Substitutions at the interface of a nanobody with a GntR-type domain

The starting design was a nanobody (VHH) of 120 residues, modelled with all three CDR loops against its target, an HTH gntR-type domain-containing protein. All structures and binding changes described here were predicted by computation, and none was measured.

Target sequence: MVTLDPKDGRPLYLQIVDEVRRALVVGSLRPEDPLPSVRELAAQLVVNPRTVSQAYGELERQGVVYVRRGQGTFVSADAQPDRKERRALAREVARRALREAWRNGVGMEELVKSIREVAQEEGEPSGDAAGQGEKE

Starting design: EVQLVESGGGLVQPGGSLRLSCAASGFIFFFWTMHWVRQAPGKGLEWIGRIRLTGTAEYAPSLKSLVTISRDNSKNTLYLQMNSLRAEDTATYYCVRELGEYYIDGMDHWGQGTTVTVSS

A model of the two together, with the target as the first chain:
């Protein structure tokens, strides 16, 4: 099953690069985590192994990953979430929140106040997802 | 687009076992922490546990001895093994992707759920 979007307009290898960087930005992927081998990821994405190799090469050039000889590719120990990418993600989330508020007659000031209130209520790390009620 | 599709639910007798599956697509499954969450009829959501890309899992303390979460990254599939099932385990079970540890409200995509009914 393909996890990439051919209609994206960007080369497939850059889409893979962006997925790795996004996972790092949000904290799903952390320093020293292993990446799948080129062959494993190519099989999972149903793409040419050269595409994955190109993506891993670009990530290495960016300093996001490094190769441990005989062990594979790992997230760099010094990898930090890119502040620009984190800001862009935050803006995208905010845009979606604003549009949803508009559809329901909620103004910006009311939305911001509600966000602060909810954030205070859920500010501690969640080991219990009981308060998450959103479904698709 | 991100899709999560649960399966394997159904009717099971008390004391029985059941394995639920969640097929993931539209994202690189290997990179993401995944959760199982359930909702009994008329009740709120209950977190069951989560599993990282490395296979490290954490569980709700009350369920720790009864469930096992696993993943097969080569098949883009998340699993929930449940044992010694009881009537109170009757619920809809959801597969959930975590946005990441840096976000308080971090569960961004949910499956439609699969229903387990534990009854004689």
């Amino acid at each position: 099953m393909v996890t990439l979007d051919p209609k994206d307009g960007r080369p497939l290898y850059l889409q893979i690069v962006d997925e790795v960087r996004r996972a790092l930005v949000v904290g799903s992927l952390r320093p020293e985590d292993p990446l799948p081998s080129v062959r494993e990821l190519a099989a999972q994405l149903v793409v040419n192994p050269r595409t994955v190799s190109q993506a891993y090469g670009e990530l290495e050039r960016q300093g996001v990953v490094y190769v441990r000889r005989g062990q594979g590719t790992f997230v760099s120990a010094d990898a930090q979430p890119d502040r620009k990418e984190r800001r862009a993600l935050a803006r995208e989330v905010a845009r979606r929140a604003l549009r949803e508020a508009w559809r329901n007659g909620v103004g910006m000031e009311e939305l911001v106040k509600s966000i602060r209130e909810v954030a205070q209520e859920e500010g501690e790390p969640s080991g219990d997802a009981a308060g998450q009620g959103e479904k698709e | 687009e991100v899709q999560l599709v649960e399966s394997g639910g159904g009717l099971v007798q008390p004391g029985g076992s059941l394995r639920l599956s969640c097929a993931a697509s539209g994202f690189i499954f290997f990179f993401w922490t995944m959760h199982w969450v359930r909702q009994a009829p008329g009740k709120g959501l209950e977190w069951i546990g989560r599993i990282r890309l490395t296979g490290t899992a954490e569980y709700a303390p009350s369920l720790k001895s009864l469930v096992t979460i696993s993943r097969d990254n080569s098949k883009n599939t998340l699993y929930l093994q449940m044992n010694s099932l009881r009537a109170e385990d009757t619920a809809t079970y959801y597969c959930v992707r975590e946005l990441g540890e840096y976000y308080i409200d971090g569960m961004d995509h949910w499956g439609q759920g699969t229903t387990v009914t534990v009854s004689s």

Residues are numbered sequentially along each chain, without an antibody numbering scheme. In the binder's CDR1, Ile28, Phe30, Phe31 and Trp32 lay across a largely nonpolar target surface that included Val20, Ala23, Leu29, Pro36 and Leu45. CDR2 faced target Arg30, Asp33 and Pro34, while CDR3 gathered around target Val26.

Trial 1. Binder Arg52, in CDR2, was changed to Lys. The arginine had formed a salt bridge with target Asp33, hydrogen-bonded to the backbone of Ser28 and rested against the like-charged Arg30. Following the substitution, the target was predicted to be bound worse than by the starting design, which remained the working design. The variant could not be placed reliably. Lysine kept the charge, so the loss may have reflected the reach and multiple hydrogen-bond donors of the guanidinium group.

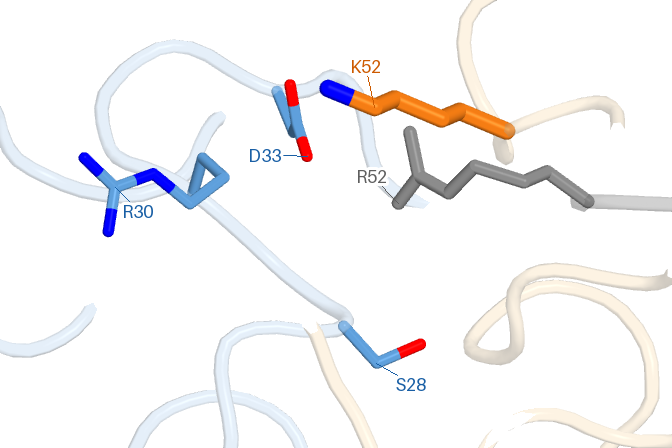
Arg52 to Lys is shown with the old side chain in gray, the new one in orange, and target Ser28, Arg30 and Asp33 in blue. These views use one predicted model apiece and draw its polar contacts as dashes; the description keeps to bonds found in a majority of the models.

Trial 2. Binder Glu58, a CDR2 residue with no stable target contact, was changed to Asp. The model indicated that this substitution would bring essentially no change in binding, and it was not retained. The pose shifted, but the aspartate likewise stayed clear of the target. Shortening an acidic side chain outside the interface probably altered little that mattered.

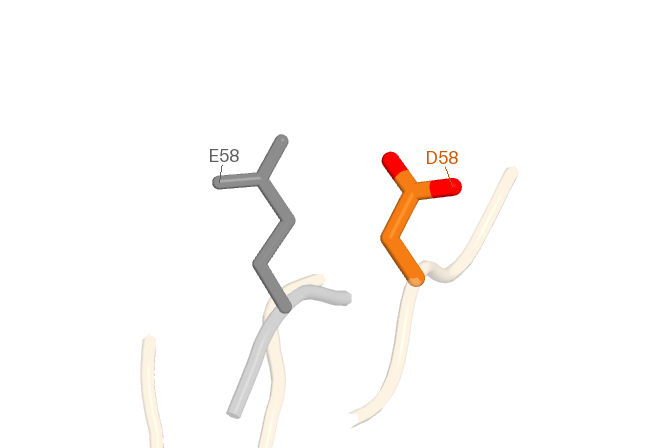
Glu58 to Asp is shown, with no target residue near enough to be drawn.

Trial 3. Binder Phe27, in CDR1, which only grazed target Thr3, was changed to Met. The resulting binder was predicted to engage the target about as tightly as the working design, which was left unchanged. In a shifted pose, binder Met27 and Gly26 both formed main-chain hydrogen bonds with target Met1. Those bonds, at a presumably mobile chain end, apparently offered no net advantage.

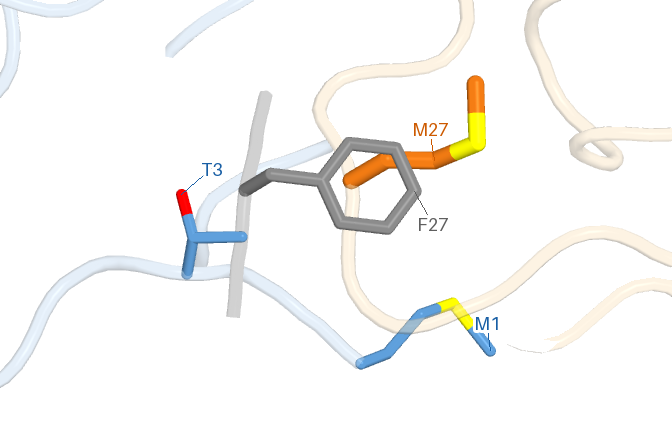
Phe27 to Met is shown beside target Met1 and Thr3.

Trial 4. Binder Gly26, in CDR1, which lightly brushed target Val2 and Thr3, was changed to Val. Applied to the working design, the substitution strongly favored predicted binding and was carried forward. The pose moved, and the new valine packed against target Asp5 and formed main-chain hydrogen bonds with Val2 and Thr3. Binder Phe27 also paired with the Thr3 backbone, and binder Ile28 reached target Leu4 and Ile16. Packing was lost between binder Phe30, Trp32 and Leu53 and target Leu35, Ser28 and Pro34, respectively. A β-branched residue prefers an extended backbone, so valine may have steadied this segment for strand-like pairing with the target's N-terminus.

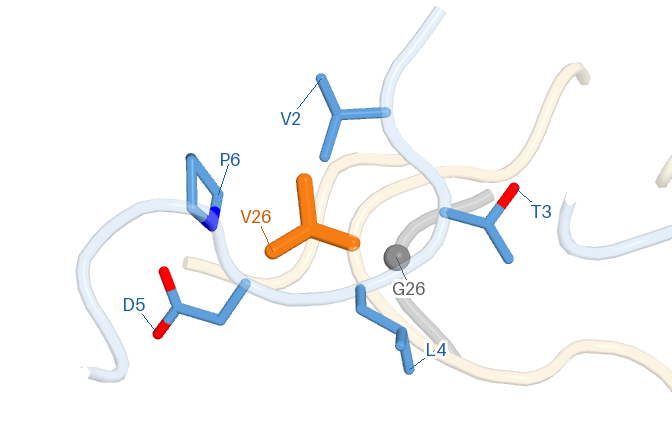
Gly26 to Val is shown along target Val2, Thr3, Leu4, Asp5 and Pro6.

Trial 5. Binder Ile28, in CDR1, was changed to Ser. The isoleucine had nestled among target Leu4, Ile16, Glu19 and Leu45, with its backbone hydrogen-bonded to Glu19. According to the structural model, the substitution greatly decreased binding, and it was discarded. No dependable pose emerged. A small hydroxyl side chain would probably have left this mostly hydrophobic recess unfilled.

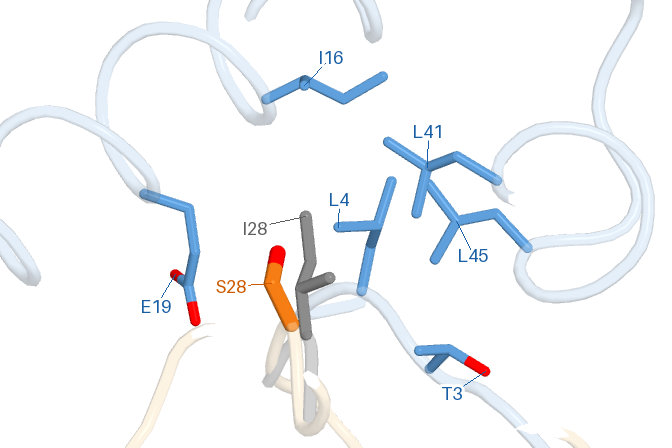
Ile28 to Ser is laid onto the earlier design's pose, among target Leu4, Ile16, Glu19 and Leu45.

Trial 6. Binder Ile28, seated against target Leu4, Ile16, Glu19 and Leu45, was changed to Asn. With asparagine in place, computed binding fell sharply, and isoleucine was kept. The variant's position on the target was uncertain. Asparagine is nearer to isoleucine in size than serine is, so the two results together suggested that the site needed nonpolar character as well as bulk.

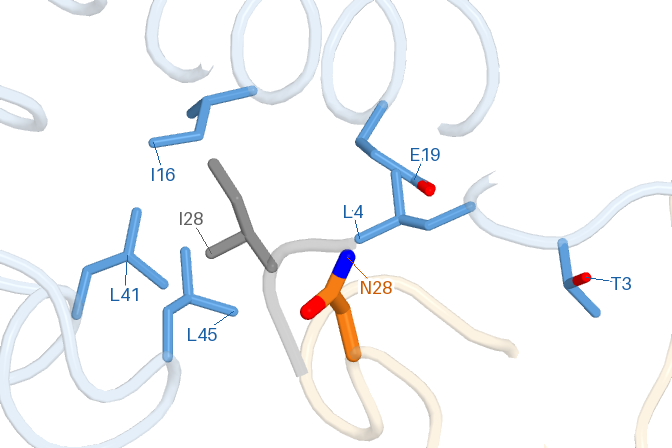
Ile28 to Asn is shown with target Leu4, Ile16, Glu19 and Leu45.

Trial 7. Binder Phe29, a CDR1 residue without a persistent target contact, was changed to Tyr. Following this substitution, the target was expected to be bound far worse than by the working design, and the variant was set aside. Tyrosine made no stable contact either, but the hydrogen bond from the backbone of binder Ile28 to target Glu19 disappeared. The contacts scarcely explained so large a loss. One possibility was that the phenyl ring supported the loop from within, where an added hydroxyl fitted poorly.

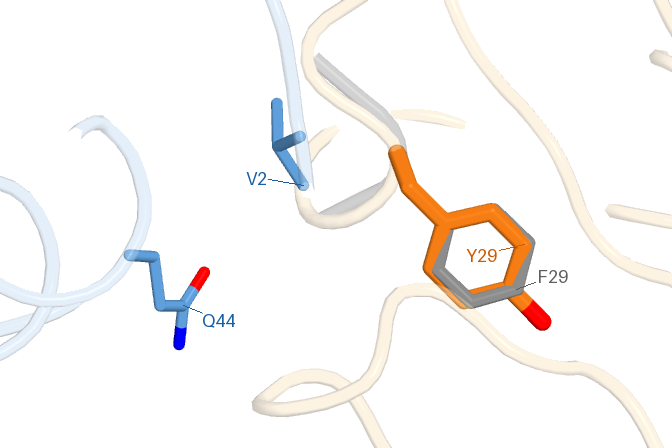
Phe29 to Tyr is shown with target Val2 and Gln44.

Trial 8. Binder Leu99, in CDR3, which made only glancing contact with target Val26, was changed to Met. The predicted result was an improvement in binding, and Met99 joined Val26 in the working design. The pose shifted, yet methionine had no steady partner on the target, so direct contacts did not account for the gain. Its unbranched, flexible side chain may have let the loop settle differently.

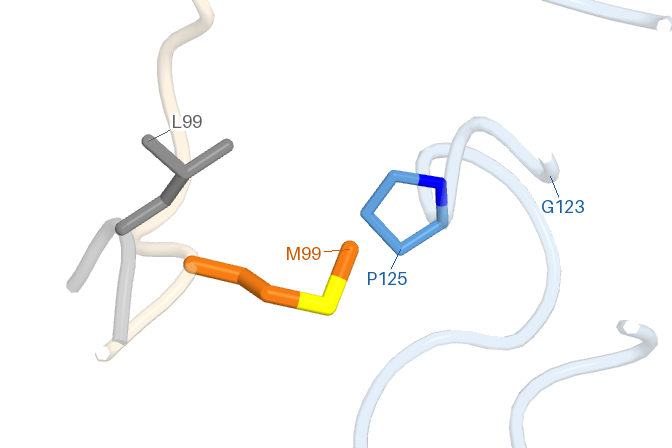
Leu99 to Met is shown near target Gly123 and Pro125, with the old binder laid onto the new pose.

Trial 9. Binder Trp32, in CDR1, was changed to Asn. The tryptophan had hydrogen-bonded to target Glu19 and lain against Glu19, Arg22, Ala23 and Val26. The binder bearing asparagine was modelled as engaging the target far less tightly than the working design, and it was dropped. It could not be positioned with confidence. An amide can donate a hydrogen bond, but it presumably could not replace an indole spanning successive turns of the target helix.

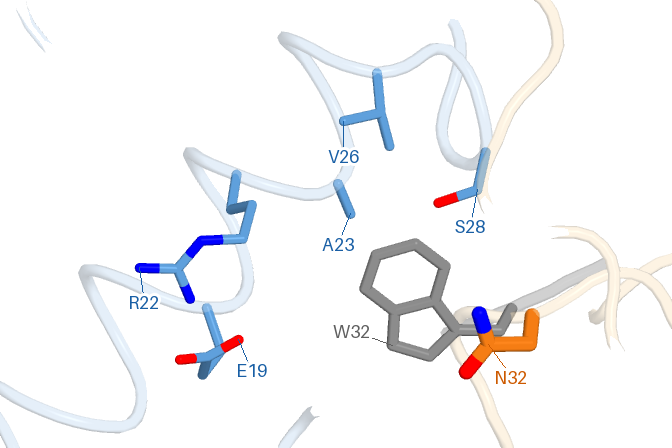
Trp32 to Asn is shown against target Glu19, Arg22, Ala23, Val26 and Ser28.

Trial 10. Binder Asp105, in CDR3, which had no lasting contact with the target, was changed to Gly. Applied to the working design, the substitution was approximately neutral for predicted binding and was not adopted. Glycine also lacked a target partner, although a shift in pose brought binder Leu53 against target Pro34. The carboxylate therefore seemed to contribute little to the interface.

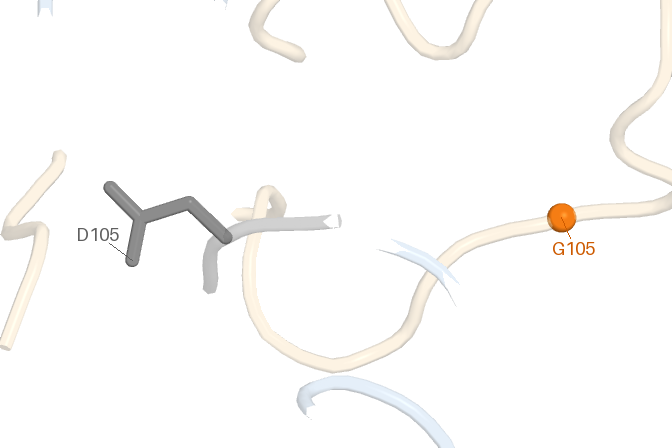
Asp105 to Gly is shown with the old binder laid onto the new pose and no target residue close enough to draw.

Trial 11. Binder Phe31, in CDR1, was changed to Tyr. Its ring had contacted target Glu19, Val20, Leu29 and Pro36, and its backbone had hydrogen-bonded to Ser28. According to the structural model, the substitution decreased binding, so phenylalanine stayed. Tyrosine preserved the packing and added target Leu35, and binder Val26 regained a main-chain bond with target Thr3, but the bond to Ser28 was lost. The cost of burying a hydroxyl among nonpolar side chains may have outweighed the added contacts.

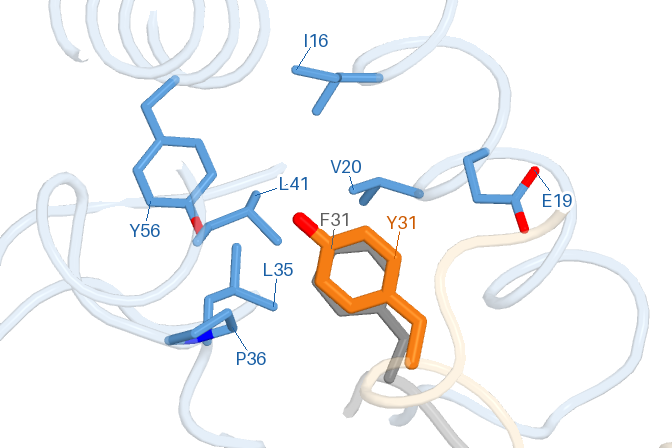
Phe31 to Tyr is shown among target Glu19, Val20, Leu35, Pro36 and Leu41.

Trial 12. Binder Tyr103, in CDR3, which by then rested on target Pro125, was changed to Phe. With phenylalanine in place, modelled binding stayed roughly level, and the working design kept tyrosine. The pose shifted and the new ring held no steady contact, which suggested that neither the hydroxyl nor the packing against Pro125 was worth much.

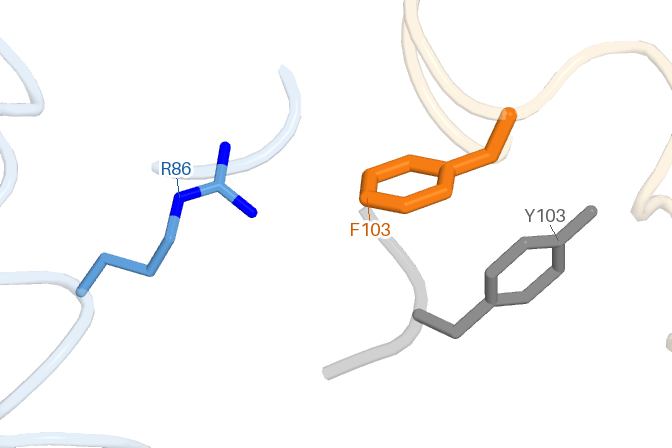
Tyr103 to Phe is shown near target Arg86, with the old binder laid onto the new pose.

Trial 13. Binder Arg52 was changed to Lys, now in a design carrying Val26 and Met99. The arginine had still linked target Asp33 and the Ser28 backbone while lying against Arg30. Following the substitution, the target was predicted to be bound far worse, and the variant was rejected. In a shifted pose, lysine retained only the unfavorable proximity to target Arg30, and binder Phe31 lost its backbone bond to target Ser28. Lysine thus appeared to bear the charge repulsion without arginine's compensating interactions.

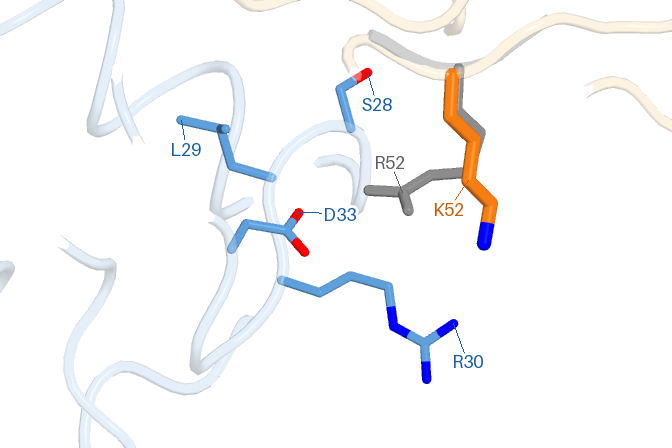
Arg52 to Lys is shown with target Ser28, Leu29, Arg30 and Asp33.

Trial 14. Binder Phe30, in CDR1, which leaned on target Pro36, was changed to Val. The model indicated that taking on valine would improve binding, and the substitution entered the working design. Valine maintained the Pro36 contact, while the neighboring binder Phe31 gained packing against target Leu35 and Leu41. The smaller side chain probably gave that adjacent ring room to seat more fully.

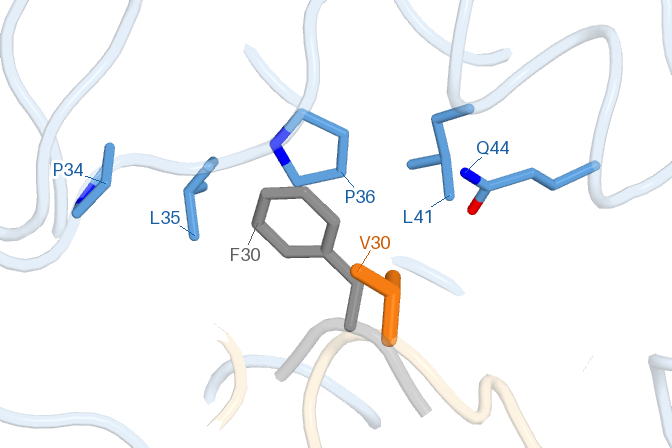
Phe30 to Val is shown beside target Pro34, Leu35, Pro36, Leu41 and Gln44.

Trial 15. Binder Arg52, in contact with target Ser28, Arg30 and Asp33, was changed to Gln. The binder bearing glutamine was expected to engage the target less tightly than the working design, and arginine was retained. Glutamine merely skimmed target Arg30, although binder Thr33 gained a hydrogen bond to the target's Ser28 backbone. Removing the like-charge pairing apparently did not repay the lost salt bridge. Together with the lysine variants, this pointed to a need for both arginine's charge and its geometry.

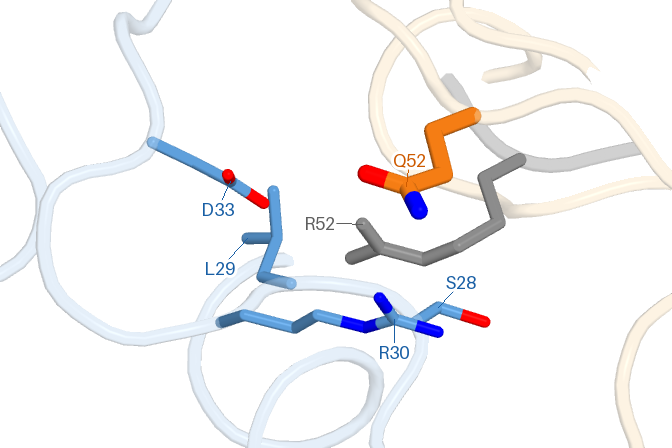
Arg52 to Gln is shown with target Ser28, Leu29, Arg30 and Asp33.

Trial 16. Binder Tyr102, in CDR3, was changed to Met. It had touched target Val25, Val26, Gly27 and Pro81 at the start but had no stable contact in the working design. The substitution was computed to be about neutral for binding and was not carried forward. Methionine found no steady partner either, consistent with a position that had become peripheral.

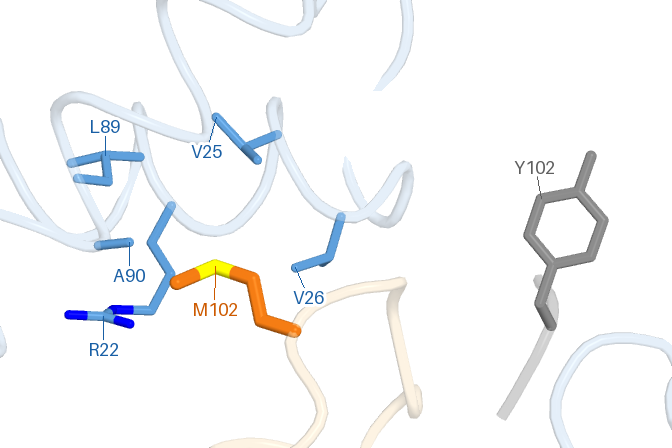
Tyr102 to Met is shown near target Arg22, Val25, Val26, Leu89 and Ala90, with the old binder laid onto the new pose.

Trial 17. Binder Tyr102, still without a settled target contact, was changed to Gly. According to the structural model, this left binding essentially unaffected, and the working design stood. Glycine made no stable contact, and the tolerance of complete side-chain removal implied that the ring added little in this pose.

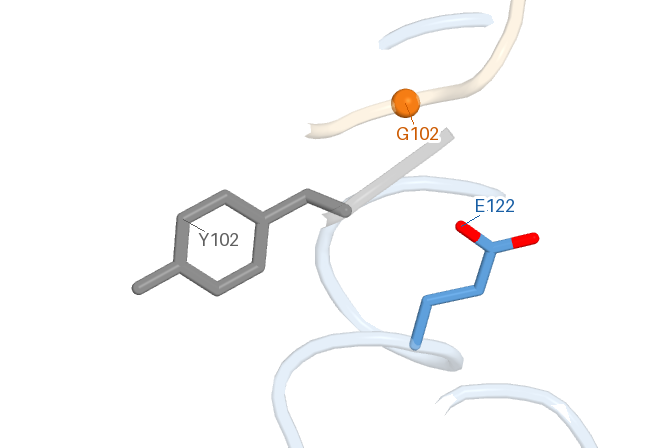
Tyr102 to Gly is shown near target Glu122, with the old binder laid onto the new pose.

The best design overall combined Gly26 to Val, Phe30 to Val and Leu99 to Met. It was predicted to bind far better than the starting design, with moderate confidence in the modelled interface.

Final design: EVQLVESGGGLVQPGGSLRLSCAASVFIFVFWTMHWVRQAPGKGLEWIGRIRLTGTAEYAPSLKSLVTISRDNSKNTLYLQMNSLRAEDTATYYCVREMGEYYIDGMDHWGQGTTVTVSS

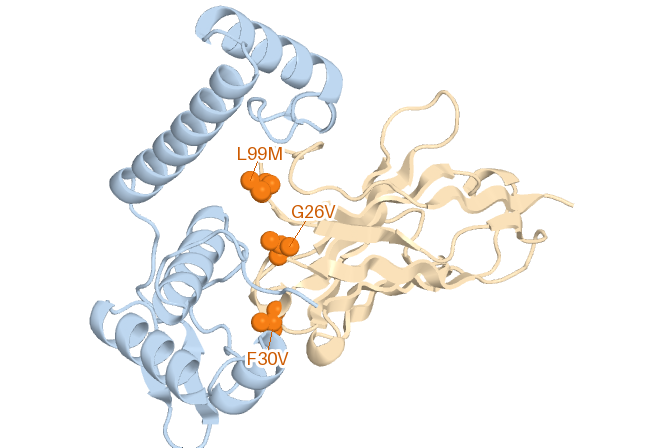
The whole final complex is shown with the target in pale blue, the binder in pale orange and the side chains that differ from the start as orange spheres.

The predictions favored an interface carried mainly by the binder's CDR1. Valine was preferred to glycine at position 26, where the backbone paired with the target's N-terminus. Position 28 called for a nonpolar side chain such as isoleucine against target Leu4, Ile16 and Leu45. A compact valine suited position 30, beside a phenylalanine at 31 that reached target Val20, Leu29, Leu35 and Leu41, and a tryptophan at 32 that covered the target helix from Glu19 to Val26. In CDR2, arginine was favored at position 52 to connect target Asp33 and Ser28. Methionine was preferred to leucine at binder position 99 for reasons the contacts left unclear, while the substitutions tried at 27, 58, 102, 103 and 105 made little difference. The predictions argued against small polar residues at binder positions 28 and 32, an added ring hydroxyl at 29 or 31, and lysine or glutamine in place of Arg52.